The starting design is a nanobody whose three CDR loops rest against a helix and a neighboring strand of its target, an archaeal polymerase nucleotidyl transferase domain-containing protein. All structures and binding effects here come from computation, not experiment.

Target sequence: MSYKSELKAAALQRVNEYIDKLVDAGIKPRSVILFGSYAKDSFTEESDIDICVIAENLPEEESARRSLSSHLPHRGVQAISYFPHEFLELLEKLNVMVLEIVEYGLPVIDDSTFAKAKVILERLKSEGVVKPERDGWRVTKP

Starting nanobody, numbered sequentially rather than by an antibody scheme: QVQLVESGGGLVQAGGSLRLSCAASGSISIILTMGWYRQAPGKQRELVAAIQKRQPTVYADSVKGRFTLSRDNAKNTVYLQMNSLKPEDTAVYYCNVITLGEYWGQGTQVTVSS

The predicted pose of the binder on its target:
């Protein structure tokens, strides 16, 4: 097993553990999306695992949602969260973090919210509103 | 890497049944999600059913009550029991597996004749 394969297996185990932590804490996820360097296969030994959680029962304060892993910590995991409506609204507003999550994310759990987001992003790309680039996103107002 | 072996597709009369299976093998330590999508000619690929960690099984509204998804964790295999088949269920059915990547089967044709 290659060193990179060992890092992937360890990362997979941490994702598996974090899903258990979310559910054990009473969060009822609509979507759990792996994003960042592990989703883009650009990770190193020092990379954190980036997880996006979409759920209804999240803290009302935006700052708490954006730093979910400060409230539910797990070694090597960075977690950010959104309400379903909030996620889709931010996507329509071309929020760069949400664009990254939808373009490159792996939906480990999804009941429909991430799938809907994928459809929205494909429409925005086909209309020339956004274009992924090596170092970010190009936004072209219609 | 991960290999997916699909079976069980074919031609069936309306009202009939088919059972699809998908076995995942290869360099896998944990499988997080297994399920099925389908794509009819001229339509977008749509979710049919998925088993996800610590979640109720997800079914498309159009198949609820007629299709049942089950999983054999020891064999990394998922089964889609399709009952009361309708011509509208005609599509290529794709196995989908998520581990630390997303993997798709080659697709198996299901054709339901009236």
């Amino acid at each position: 097993m290659s060193y990179k394969s060992e890092l992937k297996a360890a990362a997979l185990q941490r994702v598996n553990e974090y899903i258990d932590k979310l559910v054990d804490a009473g969060i009822k996820p609509r979507s759990v999306i792996l994003f960042g360097s592990y989703a883009k296969d650009s990770f190193t030994e020092e990379s954190d695992i980036d997880i996006c959680v979409i759920a209804e029962n999240l803290p009302e304060e935006e700052s708490a949602r954006r730093s979910l892993s400060s409230h539910l910590p797990h070694r090597g995991v960075q977690a950010i969260s959104y309400f379903p409506h909030e996620f889709l609204e931010l996507l329509e507003k071309l929020n760069v973090m949400v664009l990254e999550i939808v373009e490159y994310g792996l939906p480990v759990i999804d009941d429909s919210t991430f799938a809907k987001a994928k459809v929205i992003l494909e429409r925005l790309k086909s209309e020339g509103v956004v274009k992924p680039e090596r170092d970010g996103w190009r936004v072209t107002k219609p | 890497q991960v290999q997916l072996v699909e079976s069980g597709g074919g031609l069936v009369q309306a009202g009939g049944s088919l059972r699809l299976s998908c076995a995942a093998s290869g360099s896998i330590s944990i499988i997080l999600t297994m399920g099925w999508y389908r794509q009819a000619p001229g339509k977008q690929r749509e979710l049919v059913a998925a088993i996800q960690k610590r979640q109720p099984t997800v079914y498309a509204d159009s198949v609820k009550g007629r299709f049942t998804l089950s999983r054999d964790n020891a064999k990394n295999t998922v089964y889609l029991q399709m009952n009361s088949l309708k011509p509208e269920d005609t599509a290529v059915y794709y196995c989908n597996v998520i581990t630390l990547g997303e993997y798709w089967g080659q697709g198996t044709q299901v054709t339901v004749s009236s």

The binder's CDR1 lies between helix and strand, with Thr33 hydrogen-bonded to the backbone of target Val108. CDR2 faces the helix's acidic end, and CDR3 sits near target Lys8 and Leu12. Each step is compared with the parent, the best design so far. Substituted residues are always the binder's, and the residues they contact are the target's.

## Step 1: positions 52, 98 and 101

What does Gln52→Val/Ile98→Tyr/Gly101→Ile do? In CDR2, Gln52 lies against Ile109 and hydrogen-bonds to the Asp110 backbone. In CDR3, Ile98 covers Pro107 and Val108, while Gly101 grazes Leu106. The calculation strongly disfavors the trio and finds no reliable pose. Valine cannot keep the side-chain hydrogen bond, though added bulk in CDR3 could equally be responsible.

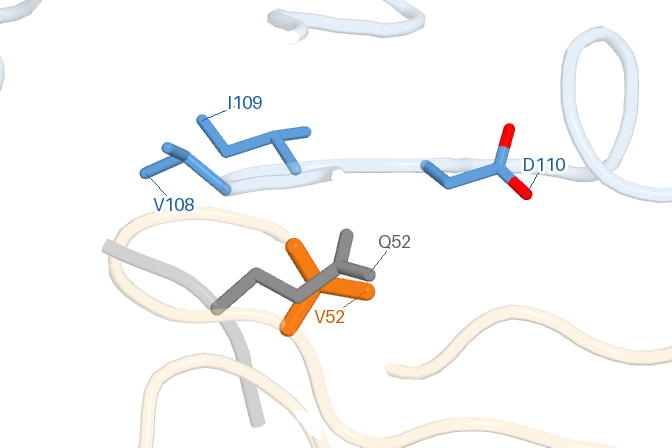
Gln52→Val near target Val108, Ile109 and Asp110, with the old side chain gray, the new one orange and target residues blue. Dashes in these pictures mark polar contacts in a single prediction; some don't hold up in repeat predictions, and the text doesn't count them.

## Step 2: position 100

How does Leu100→Ala fare? This CDR3 leucine nestles against Lys8, Leu12 and Leu34. The substitution is expected to help greatly, and the variant becomes the parent. Alanine touches Ala9 instead, and binder Ile30 and Leu32 lose contact with Leu12. These contacts do not explain the gain; perhaps the loop settles more easily in this setting.

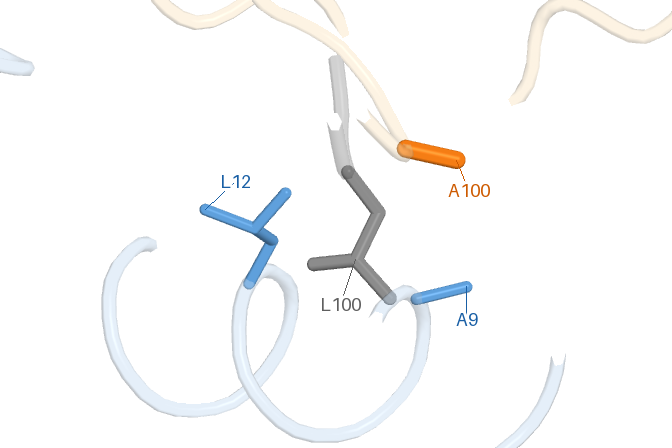
Leu100→Ala near target Ala9 and Leu12, with the old binder laid onto the new pose.

## Step 3: positions 32, 54 and 58

What about Leu32→Tyr/Arg54→Lys/Val58→Glu? Leu32 in CDR1 touches Asn16 and Val108. In CDR2, Arg54 forms salt bridges with Asp20 and Asp24 and leans on Val23, while Val58 meets Asp111. The set is expected to hurt badly, and its placement is uncertain. Glutamate might be repelled by Asp111, but the three effects cannot be separated.

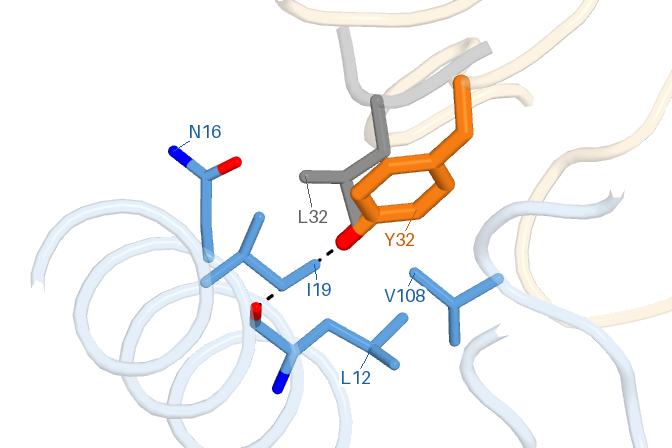
Leu32→Tyr near target Leu12, Asn16, Ile19 and Val108.

## Step 4: position 55

How is Gln55→Glu received? The CDR2 glutamine rests on Pro29 and Ile109. The substitution is heavily disfavored by the calculation, with no dependable pose. Because the shape hardly changes, the likely cause is a negative charge placed beside nonpolar residues and near acidic Asp110 and Asp111.

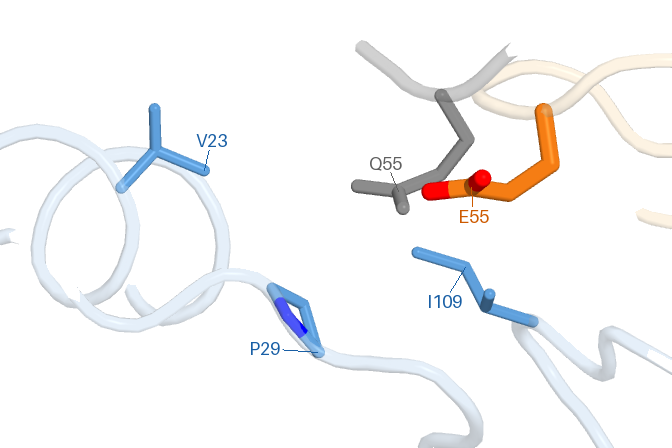
Gln55→Glu near target Val23, Pro29 and Ile109.

## Step 5: positions 54, 55 and 100

What follows from Arg54→His/Gln55→Ile/Ala100→Leu? Arg54 pairs with Asp20 and Asp24, Gln55 touches Pro29 and Ile109, and Ala100 meets Ala9. The combination is expected to hurt. His54 touches Ile19 and hydrogen-bonds to Asp20, Ile55 keeps only Ile109, and Leu100 reaches Lys8. Binder Lys53 also loses its salt bridge to Asp20, its hydrogen bond to Asn16 and its contact with Ile19. Weakened charge pairing is a plausible cause.

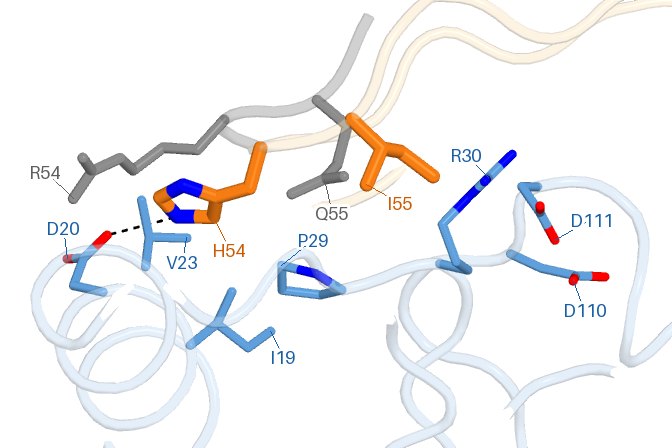
Arg54→His/Gln55→Ile near target Ile19, Asp20, Val23, Pro29 and Asp110.

## Step 6: positions 54, 100 and 101

Where does Arg54→Lys/Ala100→Ser/Gly101→Lys lead? Arg54 holds the helix aspartates, Ala100 touches Ala9, and Gly101 brushes Leu12. The calculation strongly disfavors this variant and cannot place it with confidence. A lysine at 101 might be repelled by target Lys8, although either other substitution could be the cause.

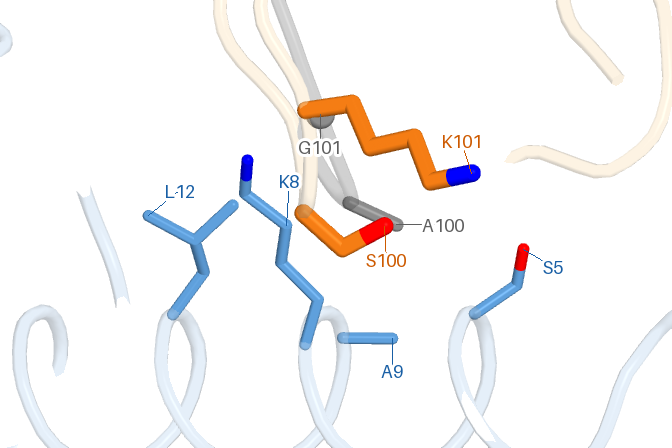
Ala100→Ser/Gly101→Lys near target Lys8, Ala9 and Leu12, with the variant laid onto the parent's pose.

## Step 7: position 30

What happens with Ile30→Asn? This CDR1 isoleucine lies along the helix at Gln13 and Asn16. The substitution is expected to hurt considerably, and no trustworthy pose emerges. Although both partners are polar, isoleucine probably supplies a nonpolar surface and a reach that asparagine cannot match.

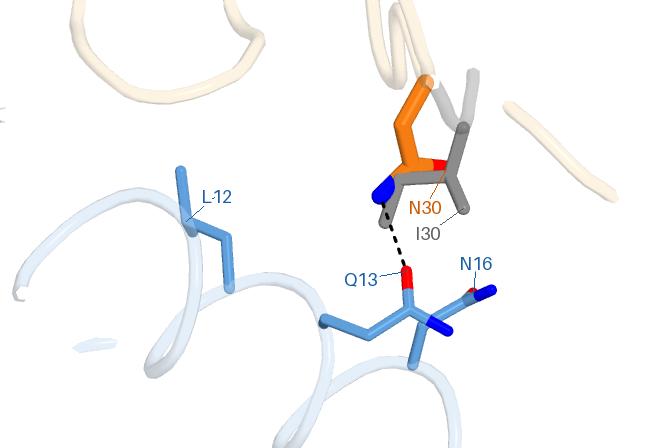
Ile30→Asn near target Leu12, Gln13 and Asn16.

## Step 8: positions 30, 55 and 101

How does Ile30→Val/Gln55→Leu/Gly101→Asp compare? Ile30 touches Gln13 and Asn16, Gln55 touches Pro29 and Ile109, and Gly101 skims Leu12. The set is strongly disfavored by the calculation. Val30 has no lasting contact, and Leu55 shifts to Asp110 and Asp111. Asp101 forms a salt bridge with Lys8 but also sits close to Asp41. That repulsion and the lost grip at position 30 may outweigh the new ion pair.

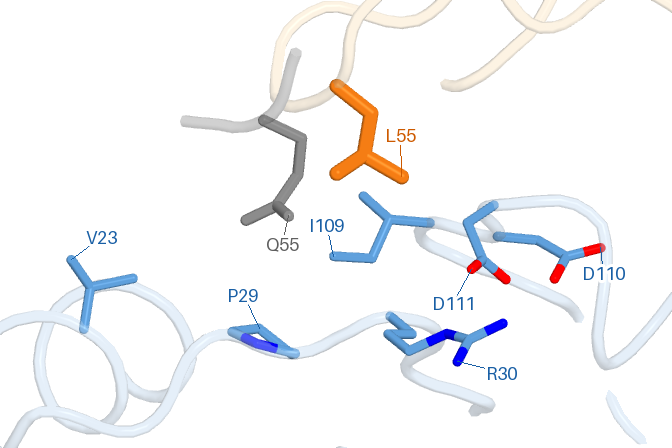
Gln55→Leu near target Pro29, Ile109, Asp110 and Asp111.

## Step 9: positions 58 and 98

What comes of Val58→Leu/Ile98→Leu? In this parent, Val58 meets Asp111 and Ile98 rests on Leu106. The pair is expected to hurt severely, leaving the pose unresolved. Both substitutions remove branching next to the backbone, which may matter for local shape at either position.

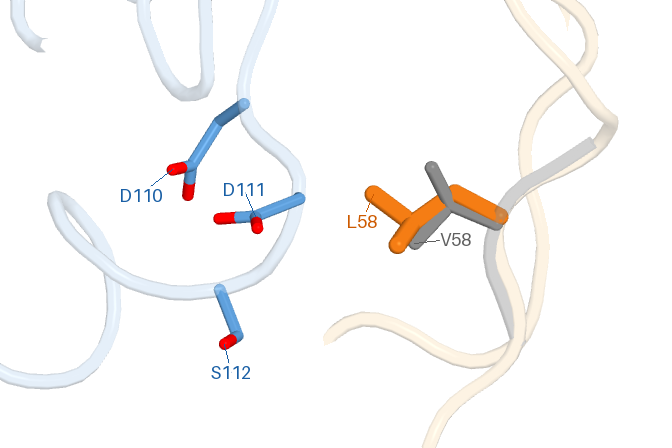
Val58→Leu near target Asp110, Asp111 and Ser112, with the variant laid onto the parent's pose.

## Step 10: position 101

What does Gly101→Ile do alone? The glycine makes only glancing contact with Leu12. The calculation disfavors the substitution by a wide margin and yields no convincing pose. A bulky, branched side chain may crowd the helix or restrict the CDR3 turn, which could also have contributed in step 1.

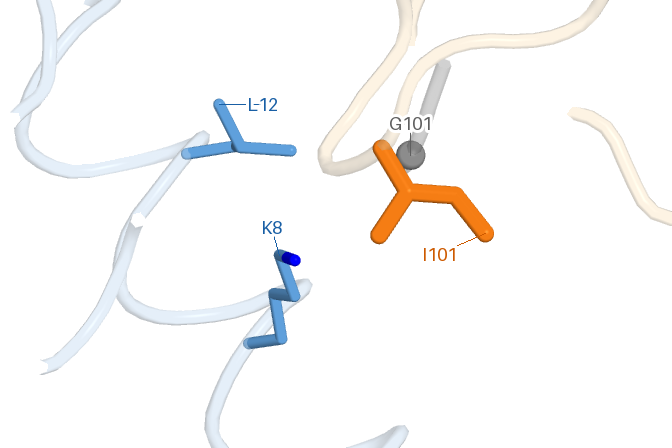
Gly101→Ile near target Lys8 and Leu12, with the variant laid onto the parent's pose.

## Step 11: positions 30 and 98

How does Ile30→Val/Ile98→Leu turn out? Ile30 lies against Gln13 and Asn16, and Ile98 against Leu106. Conservative as they look, these substitutions together are expected to hurt greatly, and the binder has no settled placement. Each has already appeared in a disfavored variant, but neither is tested alone.

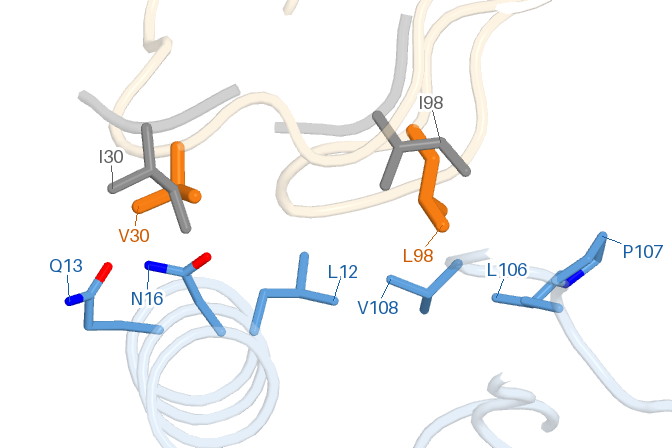
Ile30→Val/Ile98→Leu near target Gln13, Asn16, Leu106 and Val108.

## Step 12: positions 32 and 101

What is the effect of Leu32→Arg/Gly101→Asn? Leu32 spans Asn16 and Val108, while Gly101 just reaches Leu12. The calculation strongly disfavors the pair, giving no reliable pose. Burying a charge in the largely nonpolar groove between helix and strand would be costly, though Asn101 may contribute.

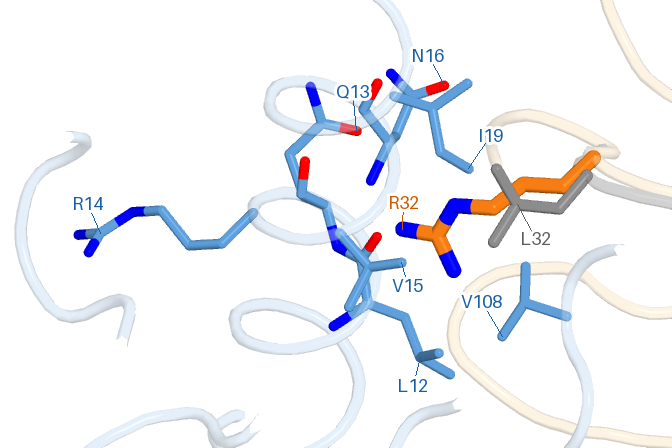
Leu32→Arg near target Leu12, Val15, Asn16, Ile19 and Val108, with the variant laid onto the parent's pose.

## Step 13: positions 32 and 99

And Leu32→Ile/Thr99→Pro? Leu32 touches Asn16 and Val108, and Thr99 in CDR3 grazes Leu12. This pair is expected to hurt. Ile32 adds Ile19 and Ile109, and Pro99 settles on Leu12, but binder Ile30 leaves Gln13 and Asn16, and Ala100 leaves Ala9. The local gains seem to come at the expense of neighboring contacts.

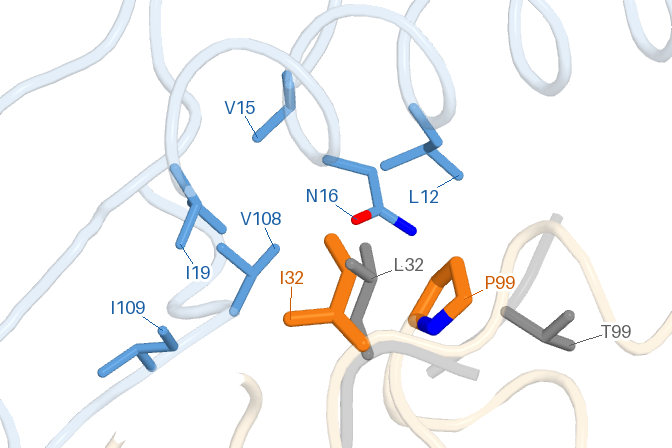
Leu32→Ile/Thr99→Pro near target Leu12, Asn16, Ile19, Val108 and Ile109.

## Step 14: positions 53 and 99

What results from Lys53→Arg/Thr99→Val? Lys53 in CDR2 hydrogen-bonds to Asn16, lies along Ile19 and forms a salt bridge with Asp20; Thr99 brushes Leu12. The variant is heavily disfavored by the calculation, and its pose is uncertain. Arginine's broader tip may fit poorly where lysine sits, but Val99 cannot be excluded.

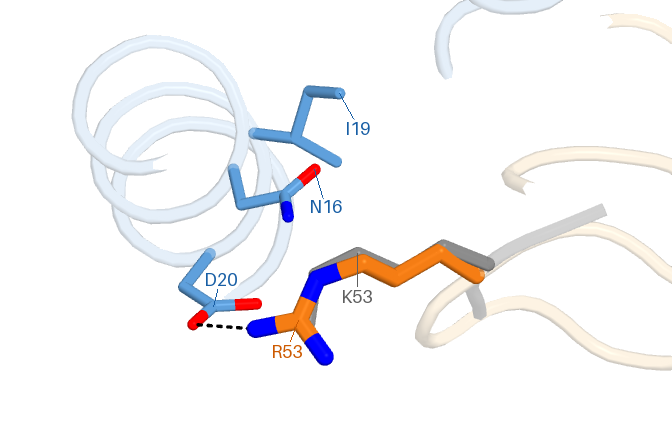
Lys53→Arg near target Asn16, Ile19 and Asp20.

## Step 15: position 54

What does Arg54→Lys do by itself? Arginine bridges Asp20 and Asp24 while leaning on Val23. The substitution is expected to hurt badly, with no dependable pose. Positive charge alone appears insufficient: arginine's long, forked side chain probably engages both aspartates better. This substitution could account for steps 3 and 6, so those say little about their other substitutions.

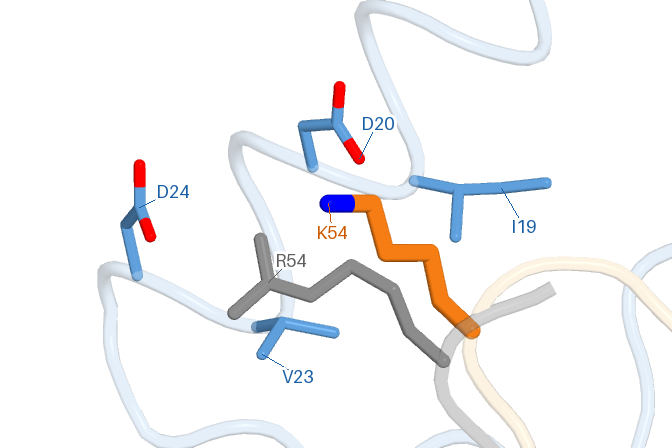
Arg54→Lys near target Ile19, Asp20, Val23 and Asp24.

## Step 16: positions 32 and 98

How does Leu32→Phe/Ile98→Val fare? Leu32 touches Asn16 and Val108, and Ile98 touches Leu106. The calculation favors the pair, which is carried forward in a new parent. Phe32 keeps leucine's partners and adds Leu12, Val15 and Ile19, while Val98 contacts both Leu106 and Val108. Binder Ile30 regains Leu12 and Leu47 meets Asp111, though Ala100 leaves Ala9 and Glu102 leaves Leu106. The ring probably fills the groove more fully, perhaps helped by the smaller valine, so the credit belongs to the pair.

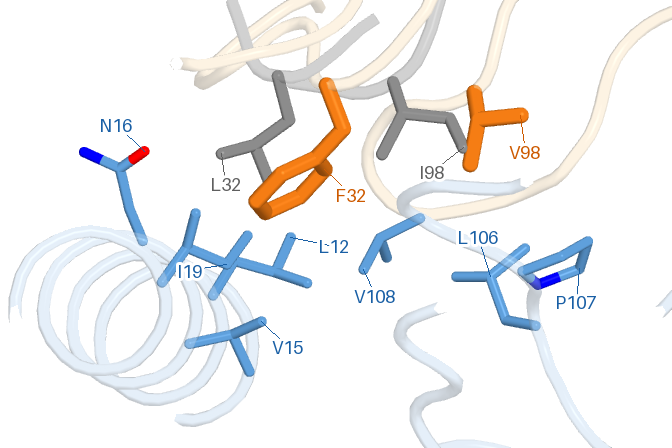
Leu32→Phe/Ile98→Val near target Leu12, Val15, Ile19, Leu106 and Val108.

## Step 17: position 53

What about Lys53→Leu? In the current parent, the lysine simply rests against Asn16. The substitution is expected to hurt. Leucine only skims Asn16 and Ile109, and it probably lacks the reach and charge that suit this acidic part of the helix.

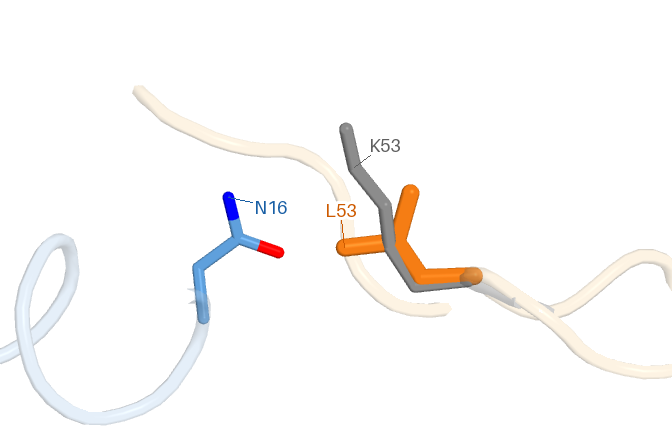
Lys53→Leu beside target Asn16.

## Step 18: positions 55, 100 and 101

Where does Gln55→Leu/Ala100→Leu/Gly101→Ser lead? Gln55 touches Pro29 and Ile109, Ala100 lightly meets Lys8, Leu12 and Leu106, and Gly101 grazes Leu106. The trio is favored by the calculation and is kept. Leu55 lies on Ile109 and Asp110, Leu100 fits among Lys8, Ala11, Leu12, Val15 and Leu34, and Ser101 hydrogen-bonds to Lys8. Binder Gln44 and Leu47 lose their contacts with Val119 and Asp111. Removing Leu100 was favored in step 2, so its value seems to depend on its neighbors, and no single substitution can be credited.

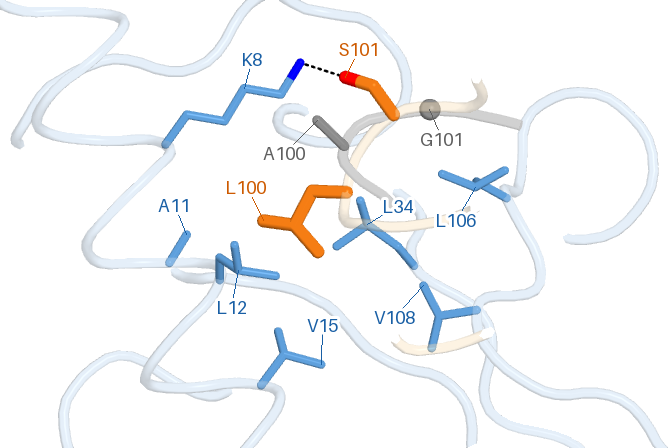
Ala100→Leu/Gly101→Ser near target Lys8, Ala11, Leu12, Val15 and Leu34.

## The resulting design

The step 18 variant is the best overall, strongly favored over the start and with a confidently predicted interface. It carries Leu32→Phe/Gln55→Leu/Ile98→Val/Gly101→Ser, with the original leucine restored at position 100.

Final sequence: QVQLVESGGGLVQAGGSLRLSCAASGSISIIFTMGWYRQAPGKQRELVAAIQKRLPTVYADSVKGRFTLSRDNAKNTVYLQMNSLKPEDTAVYYCNVVTLSEYWGQGTQVTVSS

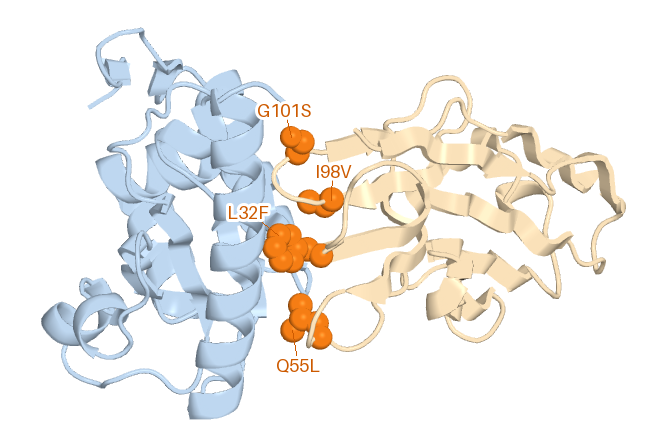
The final complex, with the target pale blue, the binder pale orange and side chains that differ from the start as orange spheres.

## What does this target want from a binder?

The predictions favor nonpolar filling between the target's helix and strand: binder Phe32 together with Val98, flanked by Ile30 along the helix. Leucine at 100 is favored in their company when joined by Leu55 and a small, polar Ser101 facing target Lys8.

At the helix's acidic end, the predictions favor Lys53 for target Asn16 and Asp20, and specifically Arg54 for Asp20 and Asp24. Binder Thr33 and Gln52 hydrogen-bond to the strand's backbone in both the starting and final models, though neither is varied alone.

The clearest things to avoid, each disfavored on its own, are asparagine at 30, leucine at 53, lysine at 54, glutamate at 55 and isoleucine at 101. Arginine at 32, valine at 30 and leucine at 98 are suspect, but appear only in combinations.